# Design review: an antibody Fv against YfcL

The antibody covers a mostly helical surface of the YfcL protein from Marinomonas primoryensis. Aromatic rings and leucines form a hydrophobic patch there, accompanied by glutamates and aspartates on the helices and an adjoining loop. Every structure and effect described here is predicted, and none rests on a binding measurement.

Target sequence: MTITFAERADQLCDRLREMEHHAEEGDQLFYCAYLLGLLGLHSGTEGEGQKVFDNAFTTILQETLEVEGVMESDQENITALWETICKKEIS

Starting Fv: VH: EVQLVESGGGLIQPGGSLRLSCVVSGFTLQLYMMSWIRQAPGKGLEWVSVIIHGDRAKYADSVKGRFTISRDSSQNTLYLQMNSLRAEDTAVYYCARYFRTFAAWGQGTLVTVSS VL: DIQMTQSPSPLSASVGDRVTITCQASQDISNRLNWYQQKPGKAPKLLIHDATSLQAGVPSRFSGSGSGTDFTFTISSLQPEDIATYYCQQSYNFTITFGGGTKVEIK

Computed backbone of the complex, before any changes:
């Protein structure tokens, strides 16, 4: 059974909300909020497949960070968080 | 061009309500936390509220329950609904884009709460 | 809430003086401390982010130092155009707080 884009987006948002909730304070709060905002803007696309979704969103993230002029160090940290969340196994 | 322009300030009696608007351009509103910061005459800066993601918001204790921050991304506009206004709410209200810093601010709109 | 205590306020100095402003947080905020300059009738302007990093276009006479709870903002040689109020602000959490401000005046 193949995960839908909506289900994958929900799963990734759940992981980010948990990280945001358990983060006491610091940069991770800002990076989680950024990814949650971007997932909310782009999660309505119909489709199936975890890898397909993750690859498409990675492109969207890279383009968005560049167009919005996000500082290079913040871009690196947001990208690293995204990669971590994509690989996190939660049953 | 990043721009933020506040409006909706004015004179109101205690207990009244007022809605401030902040029209933005030059960035994608939903990607950033947006904040209202106020400054009473002759006083320092006071954070009021922030909208984060999915319309999740945080408020200073002094305004919690009375003020509501919101946004309409289709209109590129941030709002502050202020209810049950008090004399101590008299201030210039700034909107500002927040991502670890406040690098972009509006010019402010004055709210005066007086009998 | 994280409380920010800023001193001195006010501060009087002569052109050419070294000016030092301090900001103390009620808890460890790492380096998540920003400094702003505000001139009368204007919105605040970000000068320094993350305790020590100068914003582009900010003169090199401005500097910041510190981490944890104790932070310092310095103007190495005060210029007439530096007459303003300076604020620190913690960015460690979503409940943002500013210091009380330091008005810098010429003697």
């Amino acid at each position: 059974m193949t995960i839908t884009f909506a289900e994958r987006a929900d799963q990734l948002c759940d992981r980010l909300r948990e990280m945001e909730h358990h983060a006491e304070e610091g940069d991770q709060l800002f990076y989680c909020a950024y990814l949650l905002g971007l997932l909310g803007l782009h999660s309505g696309t119909e489709g199936e497949g975890q890898k397909v979704f993750d690859n498409a969103f990675t492109t969207i993230l890279q383009e968005t960070l560049e167009v919005e002029g996000v500082m290079e160090s913040d871009q690196e940290n947001i990208t690293a968080l995204w990669e971590t969340i994509c690989k996190k196994e939660i049953s | 061009e990043v721009q933020l322009v506040e409006s909706g300030g004015g004179l109101i009696q205690p207990g009244g309500s007022l809605r401030l608007s902040c029209v933005v351009s030059g960035f994608t509103l939903q990607l950033y936390m947006m904040s209202w910061i106020r400054q009473a005459p002759g006083k320092g800066l006071e954070w009021v509220s922030v909208i984060i993601h999915g319309d999740r918001a945080k408020y200073a204790d002094s305004v919690k329950g009375r003020f509501t921050i919101s946004r309409d991304s289709s209109q590129n506009t941030l709002y502050l609904q202020m209810n049950s206004l008090r004399a101590e709410d008299t201030a210039v209200y700034y909107c500002a884009r927040y991502f670890r810093t406040f690098a972009a601010w509006g010019q402010g709109t004055l709210v005066t709460v007086s009998s | 809430d994280i409380q920010m205590t800023q001193s001195p306020s006010p501060l009087s100095a002569s052109v050419g003086d070294r000016v030092t402003i301090t900001c103390q947080a009620s808890q460890d905020i790492s380096n998540r401390l920003n400094w702003y300059q505000q001139k009368p009738g204007k919105a605040p302007k970000l000068l320094i982010h993350d305790a020590t990093s100068l914003q582009a276009g900010v003169p090199s006479r401005f500097s910041g130092s510190g981490s944890g709870t104790d932070f310092t903002f310095t103007i190495s040689s005060l210029q007439p155009e530096d007459i303003a109020t300076y604020y620190c602000q913690q960015s460690y959490n979503f409940t943002i707080t500013f210091g009380g401000g330091t008005k810098v005046e010429i003697k």

Numbering is sequential along each chain, and antibody residues are labelled heavy or light. In the starting model, heavy CDR-H1 meets target Tyr34, Leu38, Leu41 and Glu68, while CDR-H2 faces target Glu20. CDR-H3 lies against target Phe30 and Tyr31 and reaches Asp27 and Asp74. The light chain covers the loop around target Glu25 and Gly26.

## Trial 1: heavy Tyr98Thr

Heavy Tyr98Thr, in CDR-H3, is predicted to diminish binding relative to the starting design. The tyrosine rests against target Phe30, whereas threonine makes no lasting contact, probably because it is too short to reach the ring. The replacement is not kept.

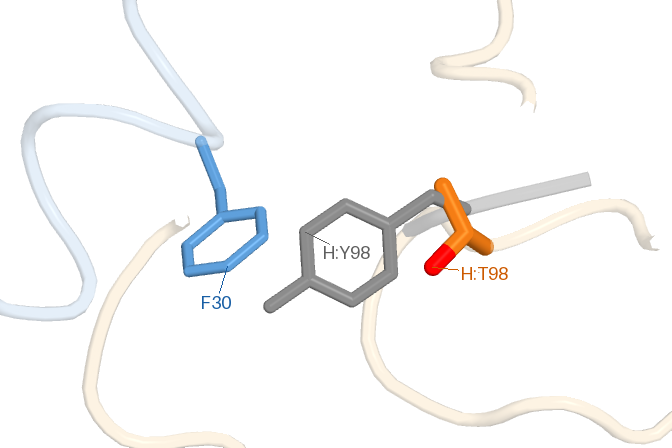
Heavy Tyr98Thr beside target Phe30, with the old side chain in gray, the new one in orange and the target in blue. Each close-up shows one of several predicted models, with close polar atoms joined by dashes; the description keeps to bonds found in a majority of the models.

## Trial 2: heavy Leu31Phe and light Tyr92Lys

Combining heavy Leu31Phe with light Tyr92Lys is predicted to diminish binding, so the starting design stays. In CDR-H1, phenylalanine retains leucine's contacts with target Tyr34, Leu38, Leu41 and Glu68 and adds Gly37 and Thr64, but neighbouring heavy Tyr32 loses its hold on target Glu68. In CDR-L3, lysine preserves the backbone hydrogen bond to target Gly26 while giving up the tyrosine's packing against Glu25 and Gly26. Either loss could outweigh the added contacts.

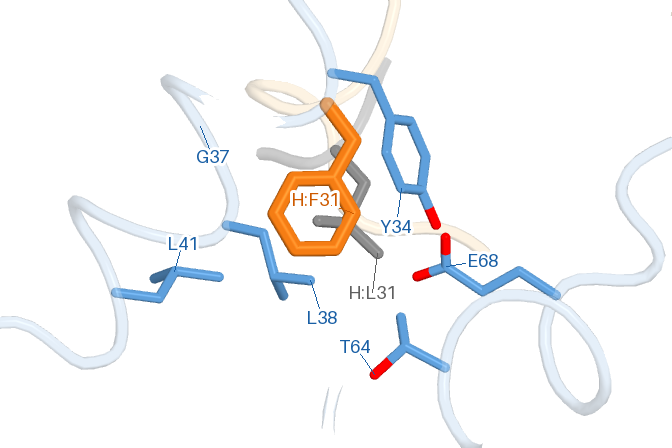
Heavy Leu31Phe among target Tyr34, Gly37, Leu38, Leu41, Thr64 and Glu68.

## Trial 3: heavy Thr28Met and Leu31Arg

Heavy Thr28Met and Leu31Arg, both in CDR-H1, are together predicted to diminish binding. Methionine loses the threonine's hydrogen bonds to target Glu68. Arginine still touches that glutamate but leaves target Tyr34, Leu38 and Leu41, and the antibody shifts on the surface. A charged group plausibly suits this hydrophobic patch poorly, though the two effects cannot be separated. Neither replacement is kept.

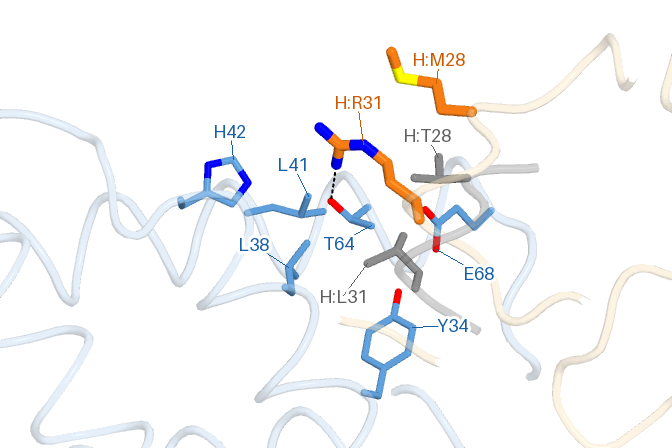
Heavy Thr28Met and Leu31Arg with target Tyr34, Leu38, Leu41, His42, Thr64 and Glu68.

## Trial 4: heavy His53Asp and light Arg32Phe

Heavy His53Asp with light Arg32Phe is predicted to boost binding. In CDR-H2, histidine hydrogen bonds to target Glu20 and touches Ala33 and Leu36; aspartate keeps the Leu36 contact but puts a negative charge near Glu20. In CDR-L1, phenylalanine gives up arginine's salt bridge to target Asp27 and lies across both Gly26 and Asp27. Light Asp50 also ends up near that acid, while light Phe94 exchanges contact with target Phe30 for Glu20.

The charge changes look unfavorable and do not explain the gain. A flat ring against the exposed backbone of a glycine may compensate, but neither replacement is tested alone. Both enter the best design so far.

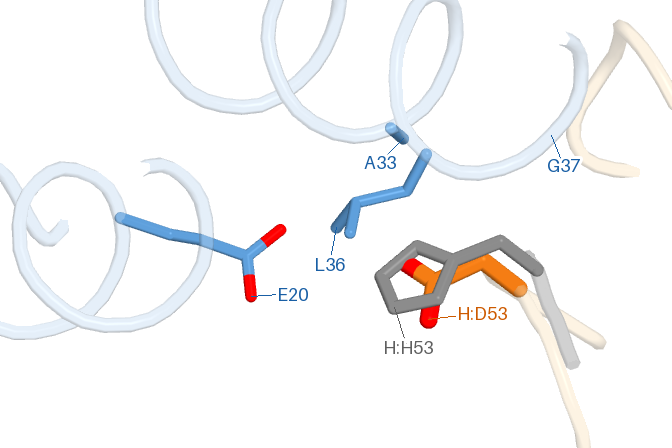
Heavy His53Asp near target Glu20, Ala33, Leu36 and Gly37.

## Trial 5: heavy Thr28Asn

Against the best design so far, heavy Thr28Asn is predicted to diminish binding. The backbone hydrogen bond to target Glu68 survives, but the side-chain bond does not. Although asparagine can donate hydrogen bonds, threonine's hydroxyl appears better placed for this carboxylate, and threonine stays.

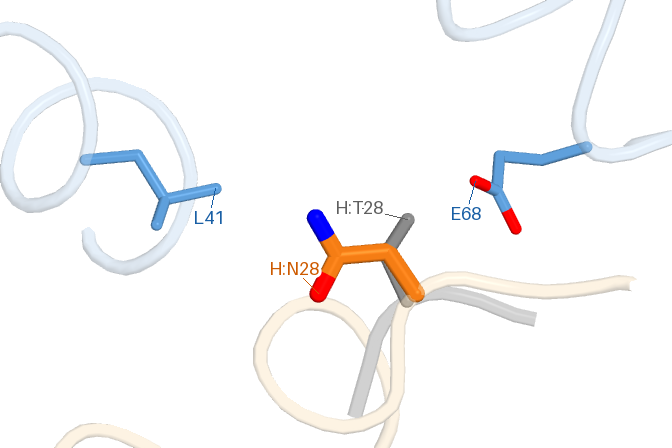
Heavy Thr28Asn with target Leu41 and Glu68.

## Trial 6: heavy Leu31Tyr

Heavy Leu31Tyr is predicted to diminish binding sharply and is set aside. Tyrosine reaches target Thr64 and hydrogen bonds to His42, yet loses leucine's contact with Tyr34. Heavy Tyr32 also parts from target Tyr34, and heavy Phe99 from target Phe30. The longer side chain seems to gain its new partners at the expense of the fit around these aromatic rings.

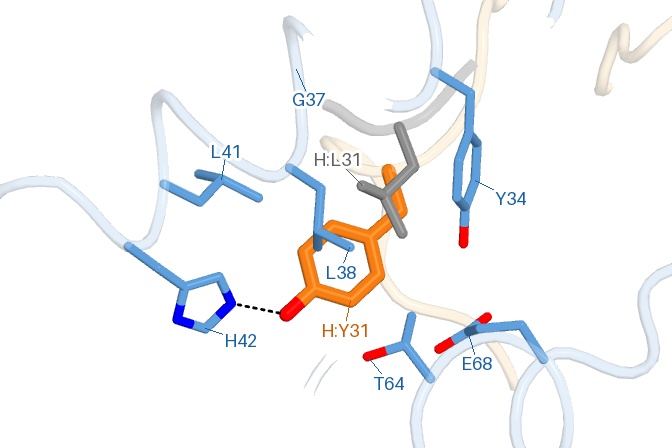
Heavy Leu31Tyr among target Tyr34, Leu38, Leu41, His42, Thr64 and Glu68.

## Trial 7: heavy Asp53Gly

The replacement heavy Asp53Gly is predicted to diminish binding. It removes the negative charge beside target Glu20, but where aspartate sits against Leu36, glycine only grazes Ala33, Leu36 and Gly37. Lost packing or a more flexible loop may cost more than the relief of repulsion returns. Aspartate remains.

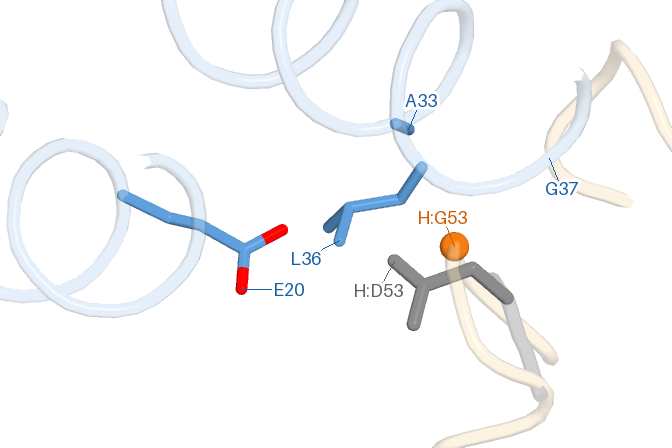
Heavy Asp53Gly facing target Glu20, Ala33, Leu36 and Gly37.

## Trial 8: light Asn93Ser

Light Asn93Ser, in CDR-L3, is predicted to boost binding and joins the best design so far. Asparagine only brushes target Leu29, and serine has no persistent partner on the target. Elsewhere, heavy Leu31 trades target Leu41 for Gly37, and light Phe94 leaves target Glu20. These contacts offer no clear explanation, though a smaller side chain might let the loop settle more comfortably.

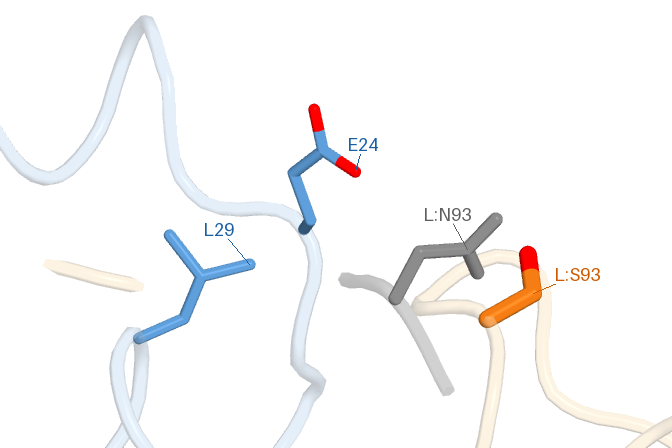
Light Asn93Ser near target Glu24 and Leu29.

## Trial 9: heavy Asp53Arg

With heavy Asp53Arg, predicted binding is essentially unchanged. Both side chains touch target Ala33 and Leu36 in this background. Arginine turns the repulsion with target Glu20 into a salt bridge, but also approaches the positive charge of target Arg17, so the effects may cancel. Aspartate is retained.

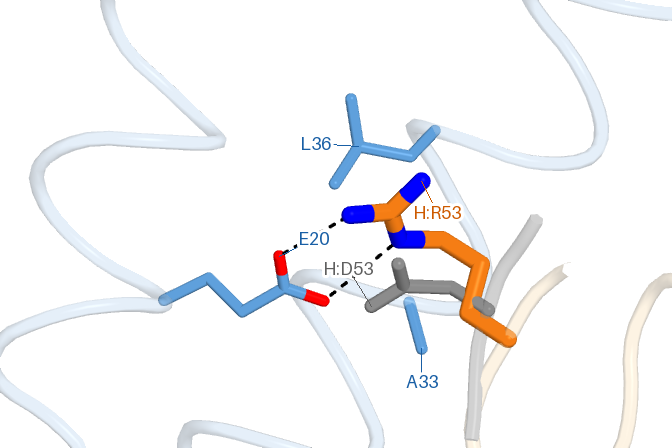
Heavy Asp53Arg with target Glu20, Ala33 and Leu36.

## Trial 10: heavy Phe99Tyr and Arg100Ile

The CDR-H3 pair heavy Phe99Tyr and Arg100Ile is predicted to diminish binding greatly. Phenylalanine nestles against target Phe30, Tyr31, Tyr34 and Asp74, of which tyrosine keeps only Asp74. Isoleucine still touches target Asp27 and Phe30 but lacks arginine's contact with Tyr31 and its salt bridge to Asp74. Aromatic packing and charge pairing are lost together, so the blame cannot be assigned to one replacement. Both are dropped.

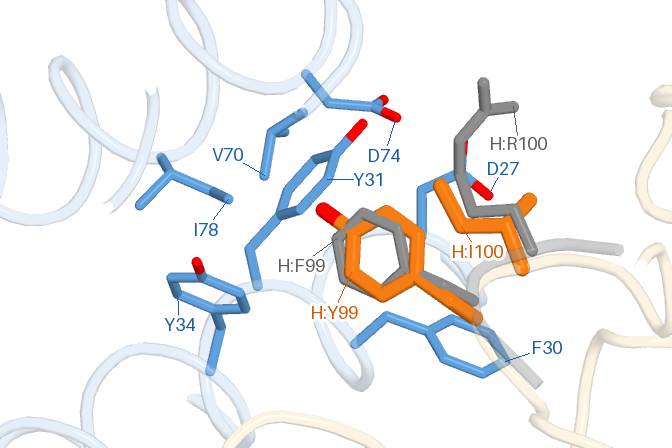
Heavy Phe99Tyr and Arg100Ile amid target Asp27, Phe30, Tyr31, Tyr34, Val70, Asp74 and Ile78.

## Trial 11: heavy Thr28Arg and Asp53Ile

Together, heavy Thr28Arg and Asp53Ile are predicted to diminish binding substantially, and neither is kept. Arginine holds the backbone hydrogen bond to target Glu68 but forms no salt bridge to replace the hydroxyl's bond. Isoleucine preserves contact with target Ala33 and Leu36 and removes the charge near Glu20. Heavy Leu31 loses target Gly37 and heavy Tyr32 loses target Tyr34, which suggests a disturbed CDR-H1 without ruling out a cost from the isoleucine.

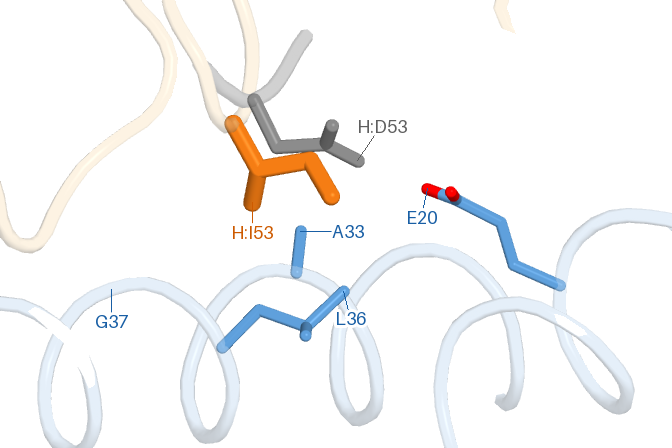
Heavy Asp53Ile beside target Glu20, Ala33, Leu36 and Gly37.

## Trial 12: heavy Phe27Leu

Heavy Phe27Leu is predicted to diminish binding steeply. Either side chain makes only glancing contact with target Glu68, so the interface contacts do not account for the result. The ring may support CDR-H1 from within the antibody, as aromatic residues here often do. Phenylalanine stays.

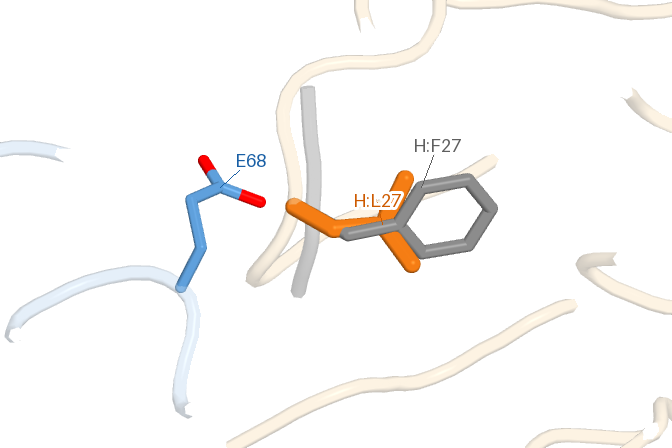
Heavy Phe27Leu near target Glu68.

## Trial 13: heavy Arg100Glu

The charge reversal heavy Arg100Glu is predicted to diminish binding severely and is discarded. Arginine lies along target Asp27, Phe30 and Tyr31 and pairs with Asp74. The variant cannot be placed reliably on the target, so its contacts are unknown. Repulsion between glutamate and the target's aspartates is a likely cause.

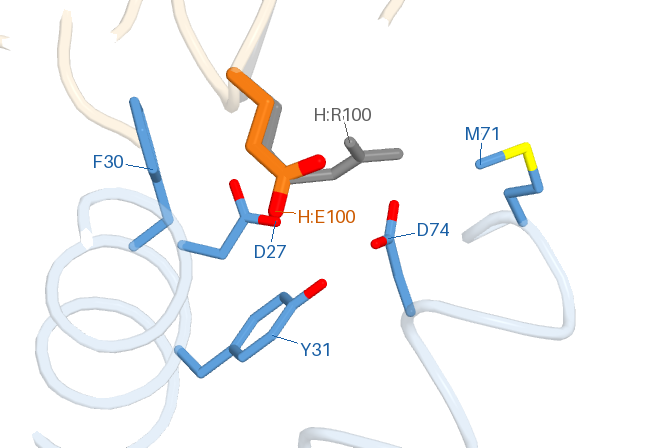
Heavy Arg100Glu laid onto the earlier design's pose, with target Asp27, Phe30, Tyr31, Met71 and Asp74.

## Trial 14: heavy Arg56Asp

The charge reversal heavy Arg56Asp, in CDR-H2, is predicted to leave binding about the same. A salt bridge with target Glu20 gives way to neighbouring negative charges, which would ordinarily be unfavorable. Water may screen this pairing enough that it contributes little. The best design so far keeps arginine.

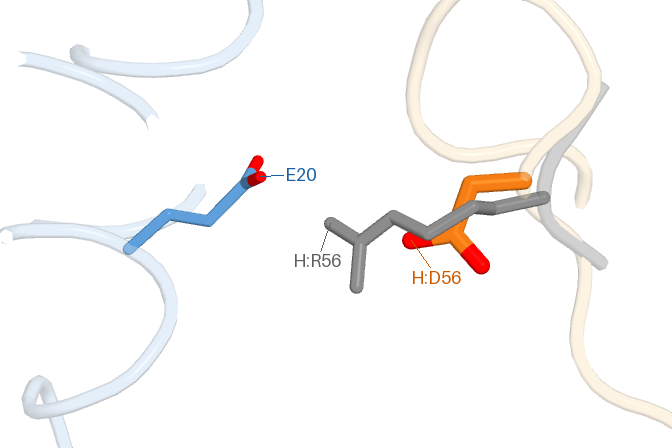
Heavy Arg56Asp opposite target Glu20.

## Trial 15: heavy Tyr32Val

In CDR-H1, heavy Tyr32Val is predicted to diminish binding greatly. Tyrosine leans on target Tyr34 and hydrogen bonds to Glu68, linking the hydrophobic patch to a nearby acid. Valine sustains neither interaction, presumably for want of both reach and a hydroxyl, and is not adopted.

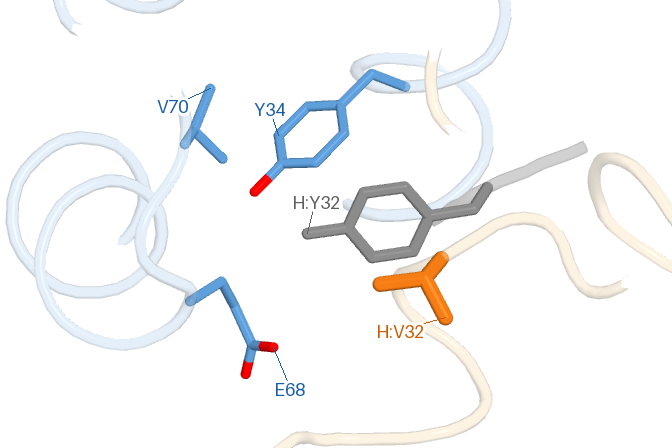
Heavy Tyr32Val with target Tyr34, Glu68 and Val70.

## Trial 16: heavy Leu29Phe

Heavy Leu29Phe, also in CDR-H1, is predicted to boost binding and is carried forward. Neither side chain has a lasting contact with the target. Elsewhere, heavy Ile52 meets target Leu29, light His49 meets target Met71, and light Tyr92 hydrogen bonds to target Glu25, while heavy Arg100 leaves target Asp27. The benefit appears indirect, perhaps because the larger ring fills space beneath the loop and adjusts how the Fv sits.

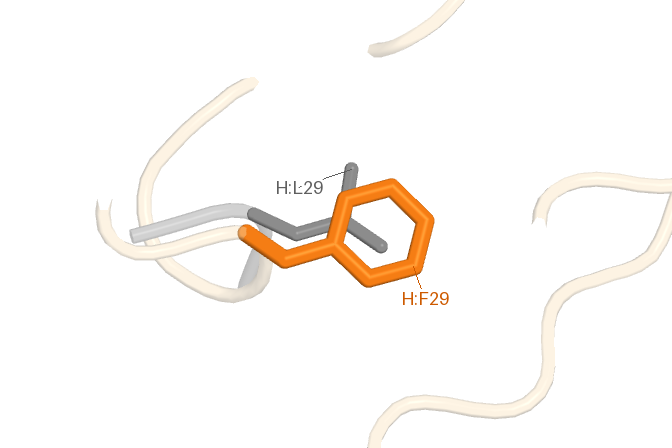
Heavy Leu29Phe, with no target residue close enough to be drawn.

## Trial 17: heavy Tyr98Val

Heavy Tyr98Val is predicted to diminish binding sharply, so tyrosine stays. Valine only skims target Phe30, where tyrosine makes steady contact. Heavy Phe99 also loses that ring, and heavy Met33 and Ile52 lose target Leu29. Taken with the threonine variant, this suggests that a short, branched side chain cannot support the packing here.

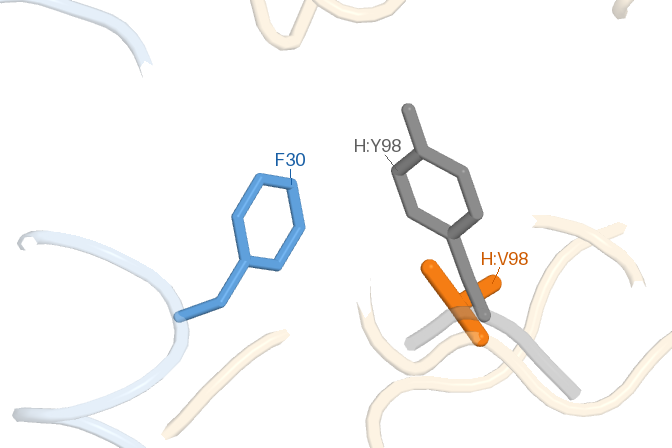
Heavy Tyr98Val beside target Phe30.

## The design with heavy Leu29Phe and His53Asp, light Arg32Phe and Asn93Ser

The best design overall comes from trial 16. Its four replacements together are predicted to boost binding greatly over the starting Fv, and its interface is modelled with confidence.

Final Fv: VH: EVQLVESGGGLIQPGGSLRLSCVVSGFTFQLYMMSWIRQAPGKGLEWVSVIIDGDRAKYADSVKGRFTISRDSSQNTLYLQMNSLRAEDTAVYYCARYFRTFAAWGQGTLVTVSS VL: DIQMTQSPSPLSASVGDRVTITCQASQDISNFLNWYQQKPGKAPKLLIHDATSLQAGVPSRFSGSGSGTDFTFTISSLQPEDIATYYCQQSYSFTITFGGGTKVEIK

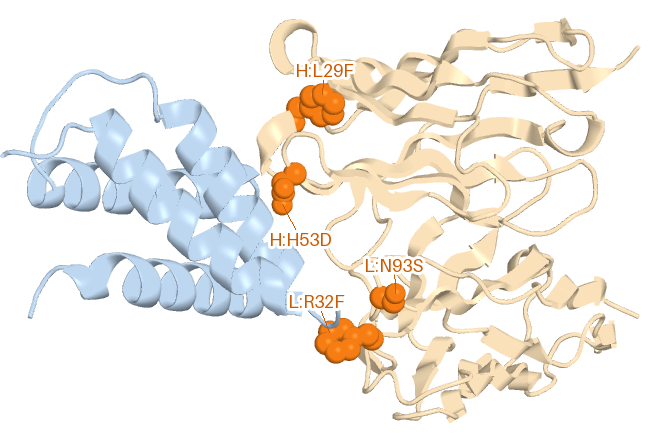
The whole final complex, with the target in pale blue, the antibody in pale orange and the side chains that differ from the start as orange spheres.

## What YfcL wants from a binder

The predictions favor aromatic packing around target Phe30, Tyr31 and Tyr34, supplied by heavy Tyr98 and Phe99, alongside a long, positive side chain at heavy position 100 that pairs with target Asp74. In CDR-H1, they favor the hydroxyls of heavy Thr28 and Tyr32 directed at target Glu68, and a medium-sized hydrophobic residue, heavy Leu31, against target Tyr34 and Leu38.

Residues with little direct contact also count: phenylalanine is preferred to leucine at heavy positions 27 and 29, and serine to asparagine at light position 93. Light Phe32 over target Gly26 and Asp27 is supported only in combination with heavy Asp53. Near target Glu20, charge seems to matter little, since aspartate and arginine fare alike at heavy positions 53 and 56.

The predictions argue against shrinking heavy Tyr32 or Tyr98, replacing heavy Thr28, and placing an acid at heavy position 100, glycine at heavy position 53 or a bulkier residue at heavy position 31. They favor preserving the fit around the target's aromatic rings, Glu68 and Asp74 over adding contacts at its expense.